# Editing a minibinder against a Streptomyces tautomerase family protein

The target was a tautomerase family protein from Streptomyces.

Target sequence: MPHLDISYYGREFTDEQKDRLAKALSDVVVEHFSTYDGAVSISLHPVDRQDWQDRVFAPRITALADRLIKRPDYRSA

Starting binder sequence: STMEVIMASGGPFVVTLTFDVRDFIRRIAADADDDDDAAAIARRASRRVSARISRIVSRFILNDDDDEEEEEEED

A model of the two together, with the target as the first chain:
Amino acid sequence: MPHLDISYYGREFTDEQKDRLAKALSDVVVEHFSTYDGAVSISLHPVDRQDWQDRVFAPRITALADRLIKRPDYRSA
Amino acid sequence: STMEVIMASGGPFVVTLTFDVRDFIRRIAADADDDDDAAAIARRASRRVSARISRIVSRFILNDDDDEEEEEEED
Repeated sequence: MPHLDISYYGREFTDEQKDRLAKALSDVVVEHFSTYDGAVSISLHPVDRQDWQDRVFAPRITALADRLIKRPDYRSA
Repeated sequence: STMEVIMASGGPFVVTLTFDVRDFIRRIAADADDDDDAAAIARRASRRVSARISRIVSRFILNDDDDEEEEEEED
């Protein structure tokens, strides 16, 4: 069962915005993995700016660079 | 066996896609002859799906949050 774990700078989204995002992402996964919507799970994790470097960038981007298939296009800082 | 692929982009955001390679092979495996071939297919599919996922998330994070649809306010 495919799972998408999404972390982003803490911004507030309405439930409707989250549902729209989840629908669009699920459709892509369903198409490419030949699965169905009920098999796809998606979690959203807003992360405060002060936590981004320690909780996300270092452990998920820098430390796991060999699993990184899309690099960040933002400048570090 | 589980495969994890990580996508990072401006926003900033990061997405980890986790899936079972054996389940993927079972669903797509009409083309796969062995485990090595199936893993290569899974990796290539992950690259394609990663581009689409990143675009969707980027549009969501950058546009809706910044009221890009309200650019008609332009001032």

Every structure and binding outcome described here was computed rather than measured.

## 1. A8W/F13L/V15N/R52Q

A8W/F13L/V15N/R52Q was predicted to bind far worse than the starting design, which remained the incumbent. The mutant could not be placed reliably on the target. Originally, binder strand residues Ala8, Phe13 and Val15 had rested against target Ile61 and Pro72, Tyr8, and Ile6, respectively, while binder Arg52 formed a salt bridge with target Glu31. Crowding, buried polarity or the lost charge could each have contributed.

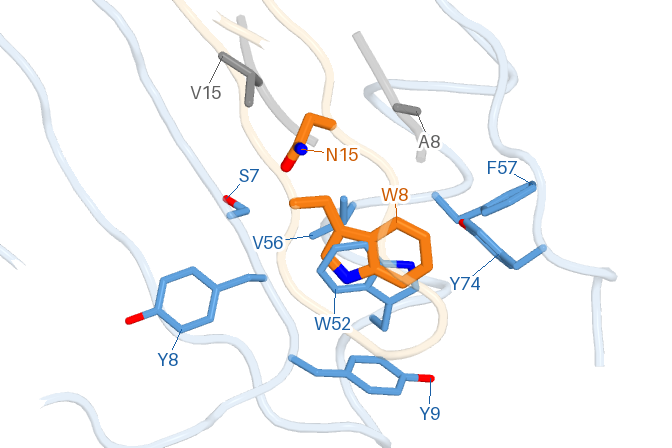
A8W and V15N are overlaid on the starting pose near target Tyr8, Trp52 and Phe57, with old side chains gray, new ones orange and target residues blue. The close-ups each come from a single predicted structure, whose polar contacts are dashed; the description keeps to bonds found in a majority of the models.

## 2. D23E/V49A/F60Y/I61V

D23E/V49A/F60Y/I61V was predicted to be helpful, and this mutant became the incumbent. In the binder's second helix, Tyr60 kept target Phe13 and Leu21, exchanged Gln17 for Arg20, and gained a backbone hydrogen bond to Arg11. The smaller binder residues Ala49 and Val61 retained only target His32 and Tyr8, respectively, and position 23 stayed out of contact. The helix may have seated better, though no single edit could be credited.

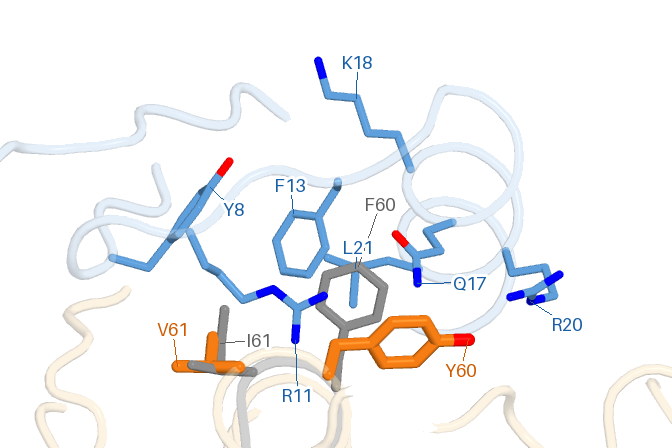
F60Y and I61V are shown with target Tyr8, Arg11, Phe13, Arg20 and Leu21.

## 3. E4L/F19A/E74R

By the model, E4L/F19A/E74R was far less likely to bind than the incumbent. Trimming binder Phe19 on the second strand preserved contact with target Pro2 but gave up Phe33, plausibly leaving a hydrophobic gap. Binder Leu4 could not keep the salt bridge to target Arg67, and neighbouring first-strand contacts also disappeared. Binder position 74 had no lasting partner either way.

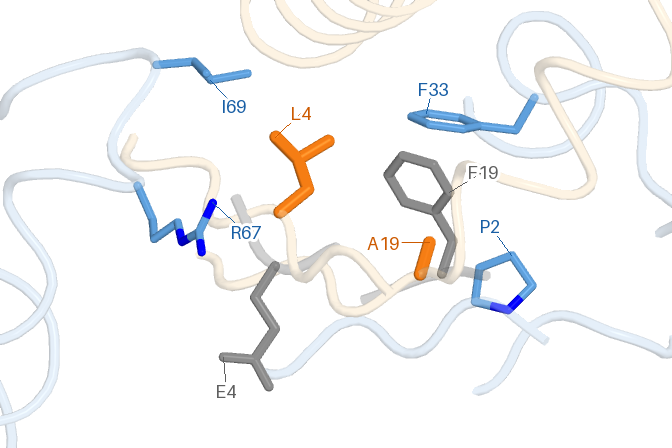
E4L and F19A appear beside target Pro2, Phe33, Arg67 and Ile69.

## 4. E4H/L17Q/F19W

E4H/L17Q/F19W was predicted to be very harmful. Binder Gln17 still lay against target Leu4 and Phe33, and binder Trp19 against target Pro2 and Phe33, but a polar amide and a larger ring may have suited this nonpolar patch poorly. Binder His4 only grazed target Arg67, ending that salt bridge.

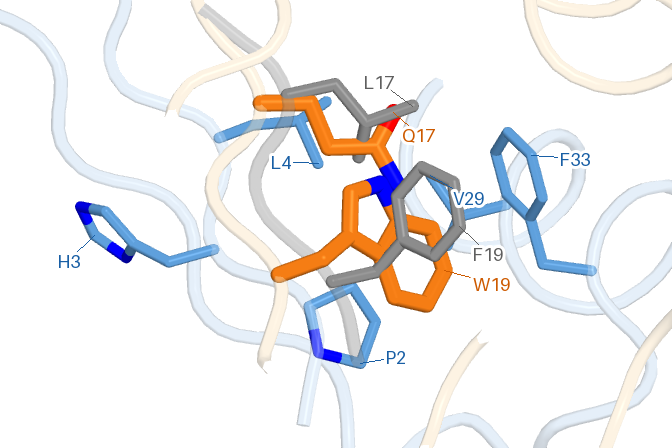
L17Q and F19W are drawn with target Pro2, Leu4, Val29 and Phe33.

## 5. R27S/S50T/S54A

The R27S/S50T/S54A mutant was predicted to bind worse. Arg27, on the binder's first helix, had leaned on target Ser34, which the short serine scarcely reached. On the second helix, binder Thr50 lost packing with target Ile69, and binder Ala54 lost a faint contact with target Lys70. These losses may have added up.

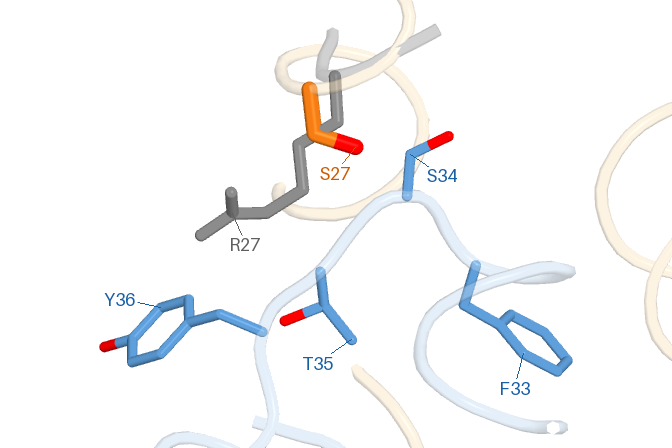
R27S is shown near target Phe33, Ser34 and Thr35.

## 6. E4W/L17K/R27Q/D64E

With E4W/L17K/R27Q/D64E, the design was far less likely to bind, by the model, and no dependable complex emerged. Binder Leu17 had sat against target Leu4 and Phe33, where burying a lysine would probably be costly. The other edits changed residues that had engaged target Arg67, Ser34 and Arg11, so the cause remained unresolved.

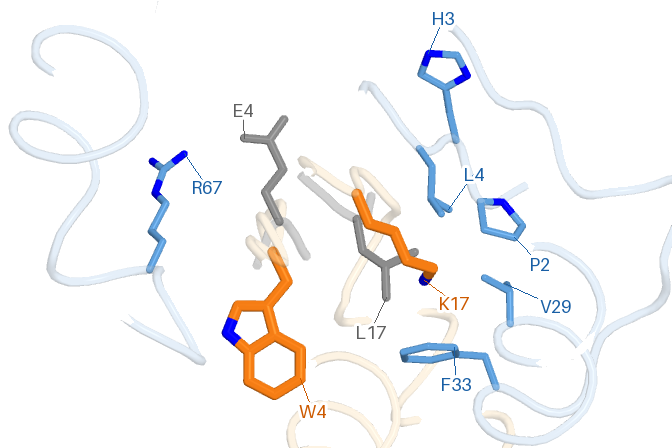
L17K and E4W appear with target Leu4, Val29, Phe33 and Arg67.

## 7. V14I/A45T/S46L

V14I/A45T/S46L was predicted to bind better and was carried forward as the incumbent. Binder Ile14, on the second strand, kept its backbone pairing with target Ser7 and packing with Arg60, while trading target Val56 and Ile61 for Trp52. On the second helix, binder Thr45 settled against target His32, which alanine had only brushed, while binder Leu46 hardly engaged the target.

Slightly larger side chains may have filled space better. Elsewhere, binder Ile53 reached target Leu4, and binder Arg27 and Asn63 gained hydrogen bonds to target Ser34 and Arg11, although contacts with target Arg67 were lost.

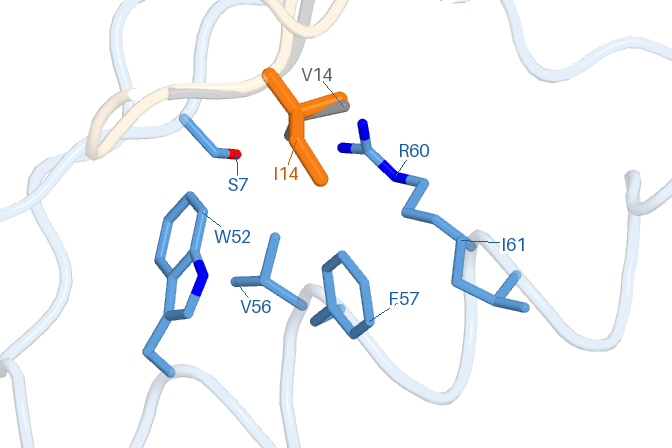
V14I is drawn among target Ser7, Trp52, Val56, Arg60 and Ile61.

## 8. I6F/S9Y/A49N/I56Y

Against the new incumbent, I6F/S9Y/A49N/I56Y was predicted to be strongly harmful. Binder Tyr56 kept target Ala24 but shifted from Leu25 to Val28, and binder Asn49 hydrogen-bonded to the target His32 backbone. The added bulk may have displaced the second helix, since binder Thr45, Arg52 and Ile53 all lost contacts. Binder Phe6 moved from target Leu64 to Ile69, and binder Tyr9 merely skimmed target Lys70.

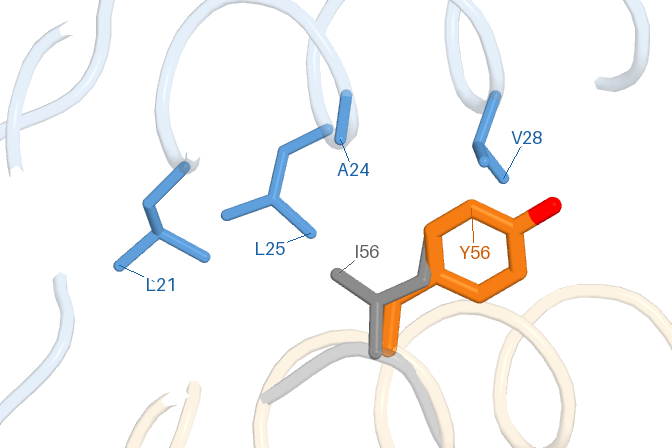
I56Y is shown beside target Leu21, Ala24, Leu25 and Val28.

## 9. I6L/A8N/F19L/V61A

I6L/A8N/F19L/V61A was predicted to bind much worse. Binder Ala61 lost the packing that valine had made with target Tyr8. Binder Leu6 and Leu19 kept their predecessors' partners, and binder Asn8 only brushed target Phe57. Poorer hydrophobic filling was plausible, but the contacts did not fully explain so large a drop.

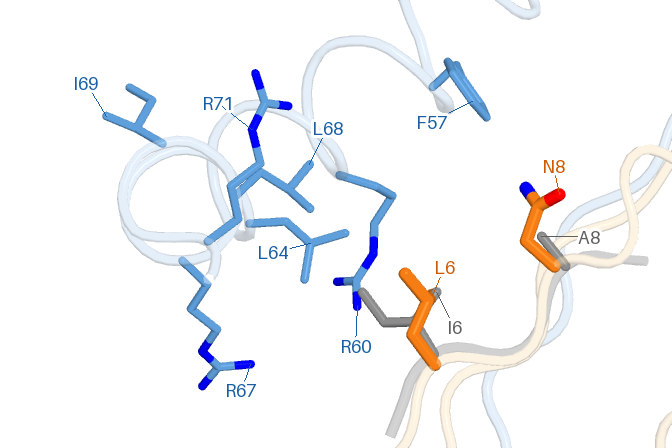
I6L and A8N appear near target Phe57, Leu64, Arg67 and Ile69.

## 10. E4G/V5W/S9T/A49S

E4G/V5W/S9T/A49S left the design less likely to bind, by the model. Binder Trp5 gained packing with target Leu64 and Arg67, and binder Ser49 added a hydrogen bond to target His32, while positions 4 and 9 stayed unengaged. However, binder Phe19 lost target Pro2. The new hydrogen bond may not have repaid the cost of stripping water from serine.

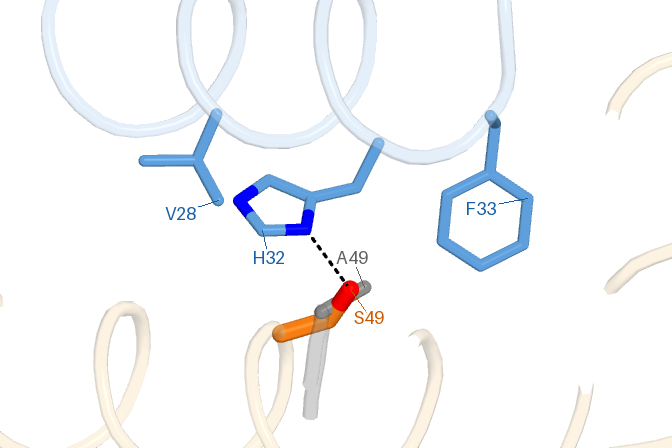
A49S is drawn with target Val28, His32 and Phe33.

## 11. S9A/A51P/S58H

S9A/A51P/S58H was predicted to be harmful. None of these positions held the target before or after, yet binder Phe19 lost target Pro2 and Phe33, and binder Ile53 lost target Leu4. Proline lacks the backbone hydrogen-bond donor that helices use, so binder Pro51 may have distorted the second helix and acted indirectly.

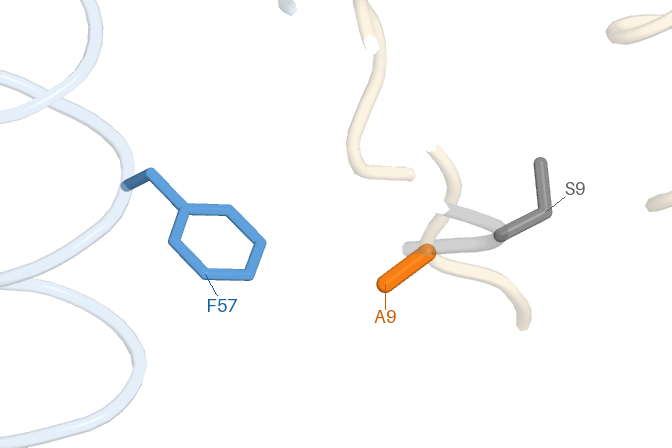
S9A is shown near target Phe57, with the earlier binder overlaid on the mutant's pose.

## 12. I6L/F13S/T16D/N63Y

The I6L/F13S/T16D/N63Y mutant was predicted to bind worse. This was despite binder Leu6 restoring backbone pairing with target Arg67 and Ile69, and binder Asp16 forming a salt bridge with target Arg60. Binder Ser13 still met target Tyr8, but offered much less surface than phenylalanine. Binder Tyr63 lost the hydrogen bond to target Arg11, and binder Ile14 lost target Trp52. Those losses apparently outweighed the gains.

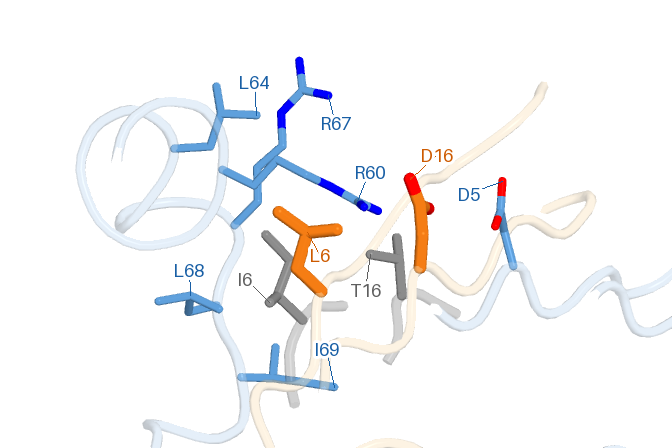
I6L and T16D appear with target Asp5, Arg60, Leu64, Arg67 and Ile69.

## 13. R47Y/V61D/D66Q

By the model, R47Y/V61D/D66Q was less likely to bind. Binder Asp61 made a backbone hydrogen bond to target Arg11 but gave up target Tyr8, whose ring probably suited a nonpolar neighbour better. Binder Ile53 and Val57 also lost target Leu4 and Ile6, respectively. The other edited positions made no stable target contact.

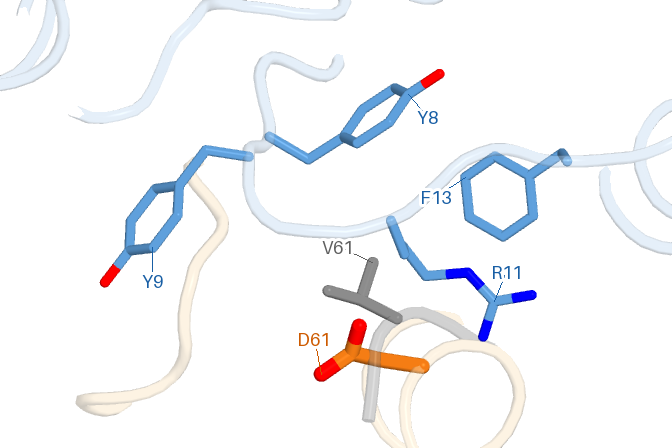
V61D is drawn beside target Tyr8, Arg11 and Phe13.

## 14. V5M/F19M/R47D

V5M/F19M/R47D was predicted to be harmful. Binder Met19 retained target Pro2 and Phe33, though a flexible chain may have fitted them less well than a phenyl ring. Binder positions 5 and 47 remained unengaged, while binder Val57 lost target Ile6 and binder Asn63 lost its hydrogen bond to target Arg11.

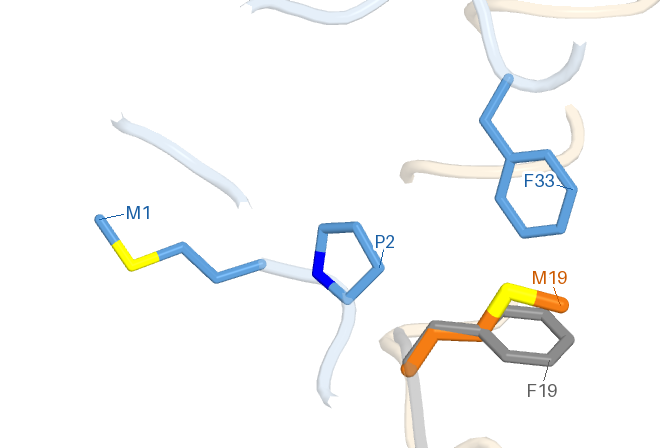
F19M is shown with target Met1, Pro2 and Phe33.

## 15. A49Y/V61T/D67Y

With A49Y/V61T/D67Y, the design was predicted to bind worse. Binder Tyr49 and Thr61 kept target His32 and Tyr8, respectively, and binder Tyr67 found no steady partner. Binder Thr45 lost target His32, possibly crowded out by the nearby tyrosine, and threonine at position 61 made a hydrophobic contact more polar. Renewed contacts with target Arg67 did not compensate.

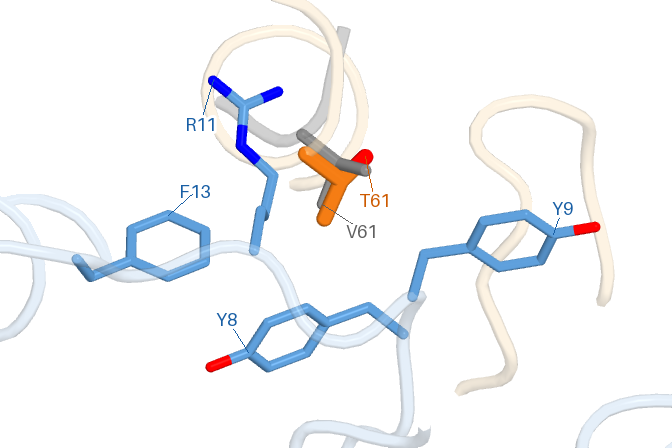
V61T appears near target Tyr8, Arg11 and Phe13.

## 16. F13W/F24S/R27M

F13W/F24S/R27M was far less likely to bind, by the model. Binder Trp13 stayed on target Tyr8 and binder Ser24 on target Phe33, but serine probably covered that ring poorly and may have weakened the binder's own core. Binder Met27 lost arginine's hydrogen bond to the target Ser34 backbone.

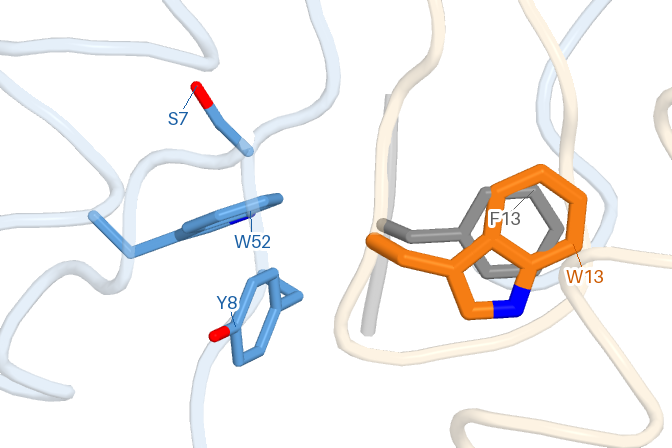
F13W is drawn with target Ser7, Tyr8 and Trp52.

## The final design and what the target favored

The best design was mutant 7, carrying D23E/V49A/F60Y/I61V and V14I/A45T/S46L. It was predicted to bind far better than the start, with a confidently modelled interface.

Final binder sequence: STMEVIMASGGPFIVTLTFDVREFIRRIAADADDDDDAAAIARRTLRRASARISRIVSRYVLNDDDDEEEEEEED

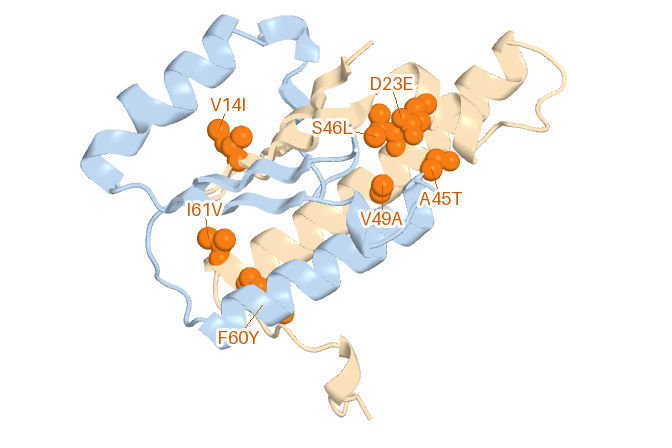
The final complex is shown with the target pale blue, the binder pale orange and side chains that differ from the start as orange spheres.

Because edits always came in groups, preferences at individual positions remained inferences. The predictions favored a binder strand whose positions 12, 14, 16 and 18 paired backbones with target Tyr9, Ser7, Asp5 and His3. Along it, they favored hydrophobic side chains: Phe13 against target Tyr8, Ile14 against target Trp52 and Val15 against target Ile6. Binder Leu17, Phe19, Phe24 and Ile28 surrounded target Phe33, with binder Arg27 long enough to hydrogen-bond to target Ser34.

On the binder's second helix, the predictions favored compact Thr45 and Ala49 beside target His32, Arg52 opposite target Glu31, and aliphatic Ile53, Ile56 and Val57 around target Leu25. At its end, they favored aromatic Tyr60 against target Phe13 and Leu21, and nonpolar Val61 against target Tyr8.

They disfavored mutants with polar residues at binder positions 13, 15, 17, 24 or 61, replacements for Phe19 or Arg27, bulky rings at 49 or 56, or proline within the helix. Preserving the hydrophobic centre appeared to matter more for predicted binding than adding contacts around target Arg67.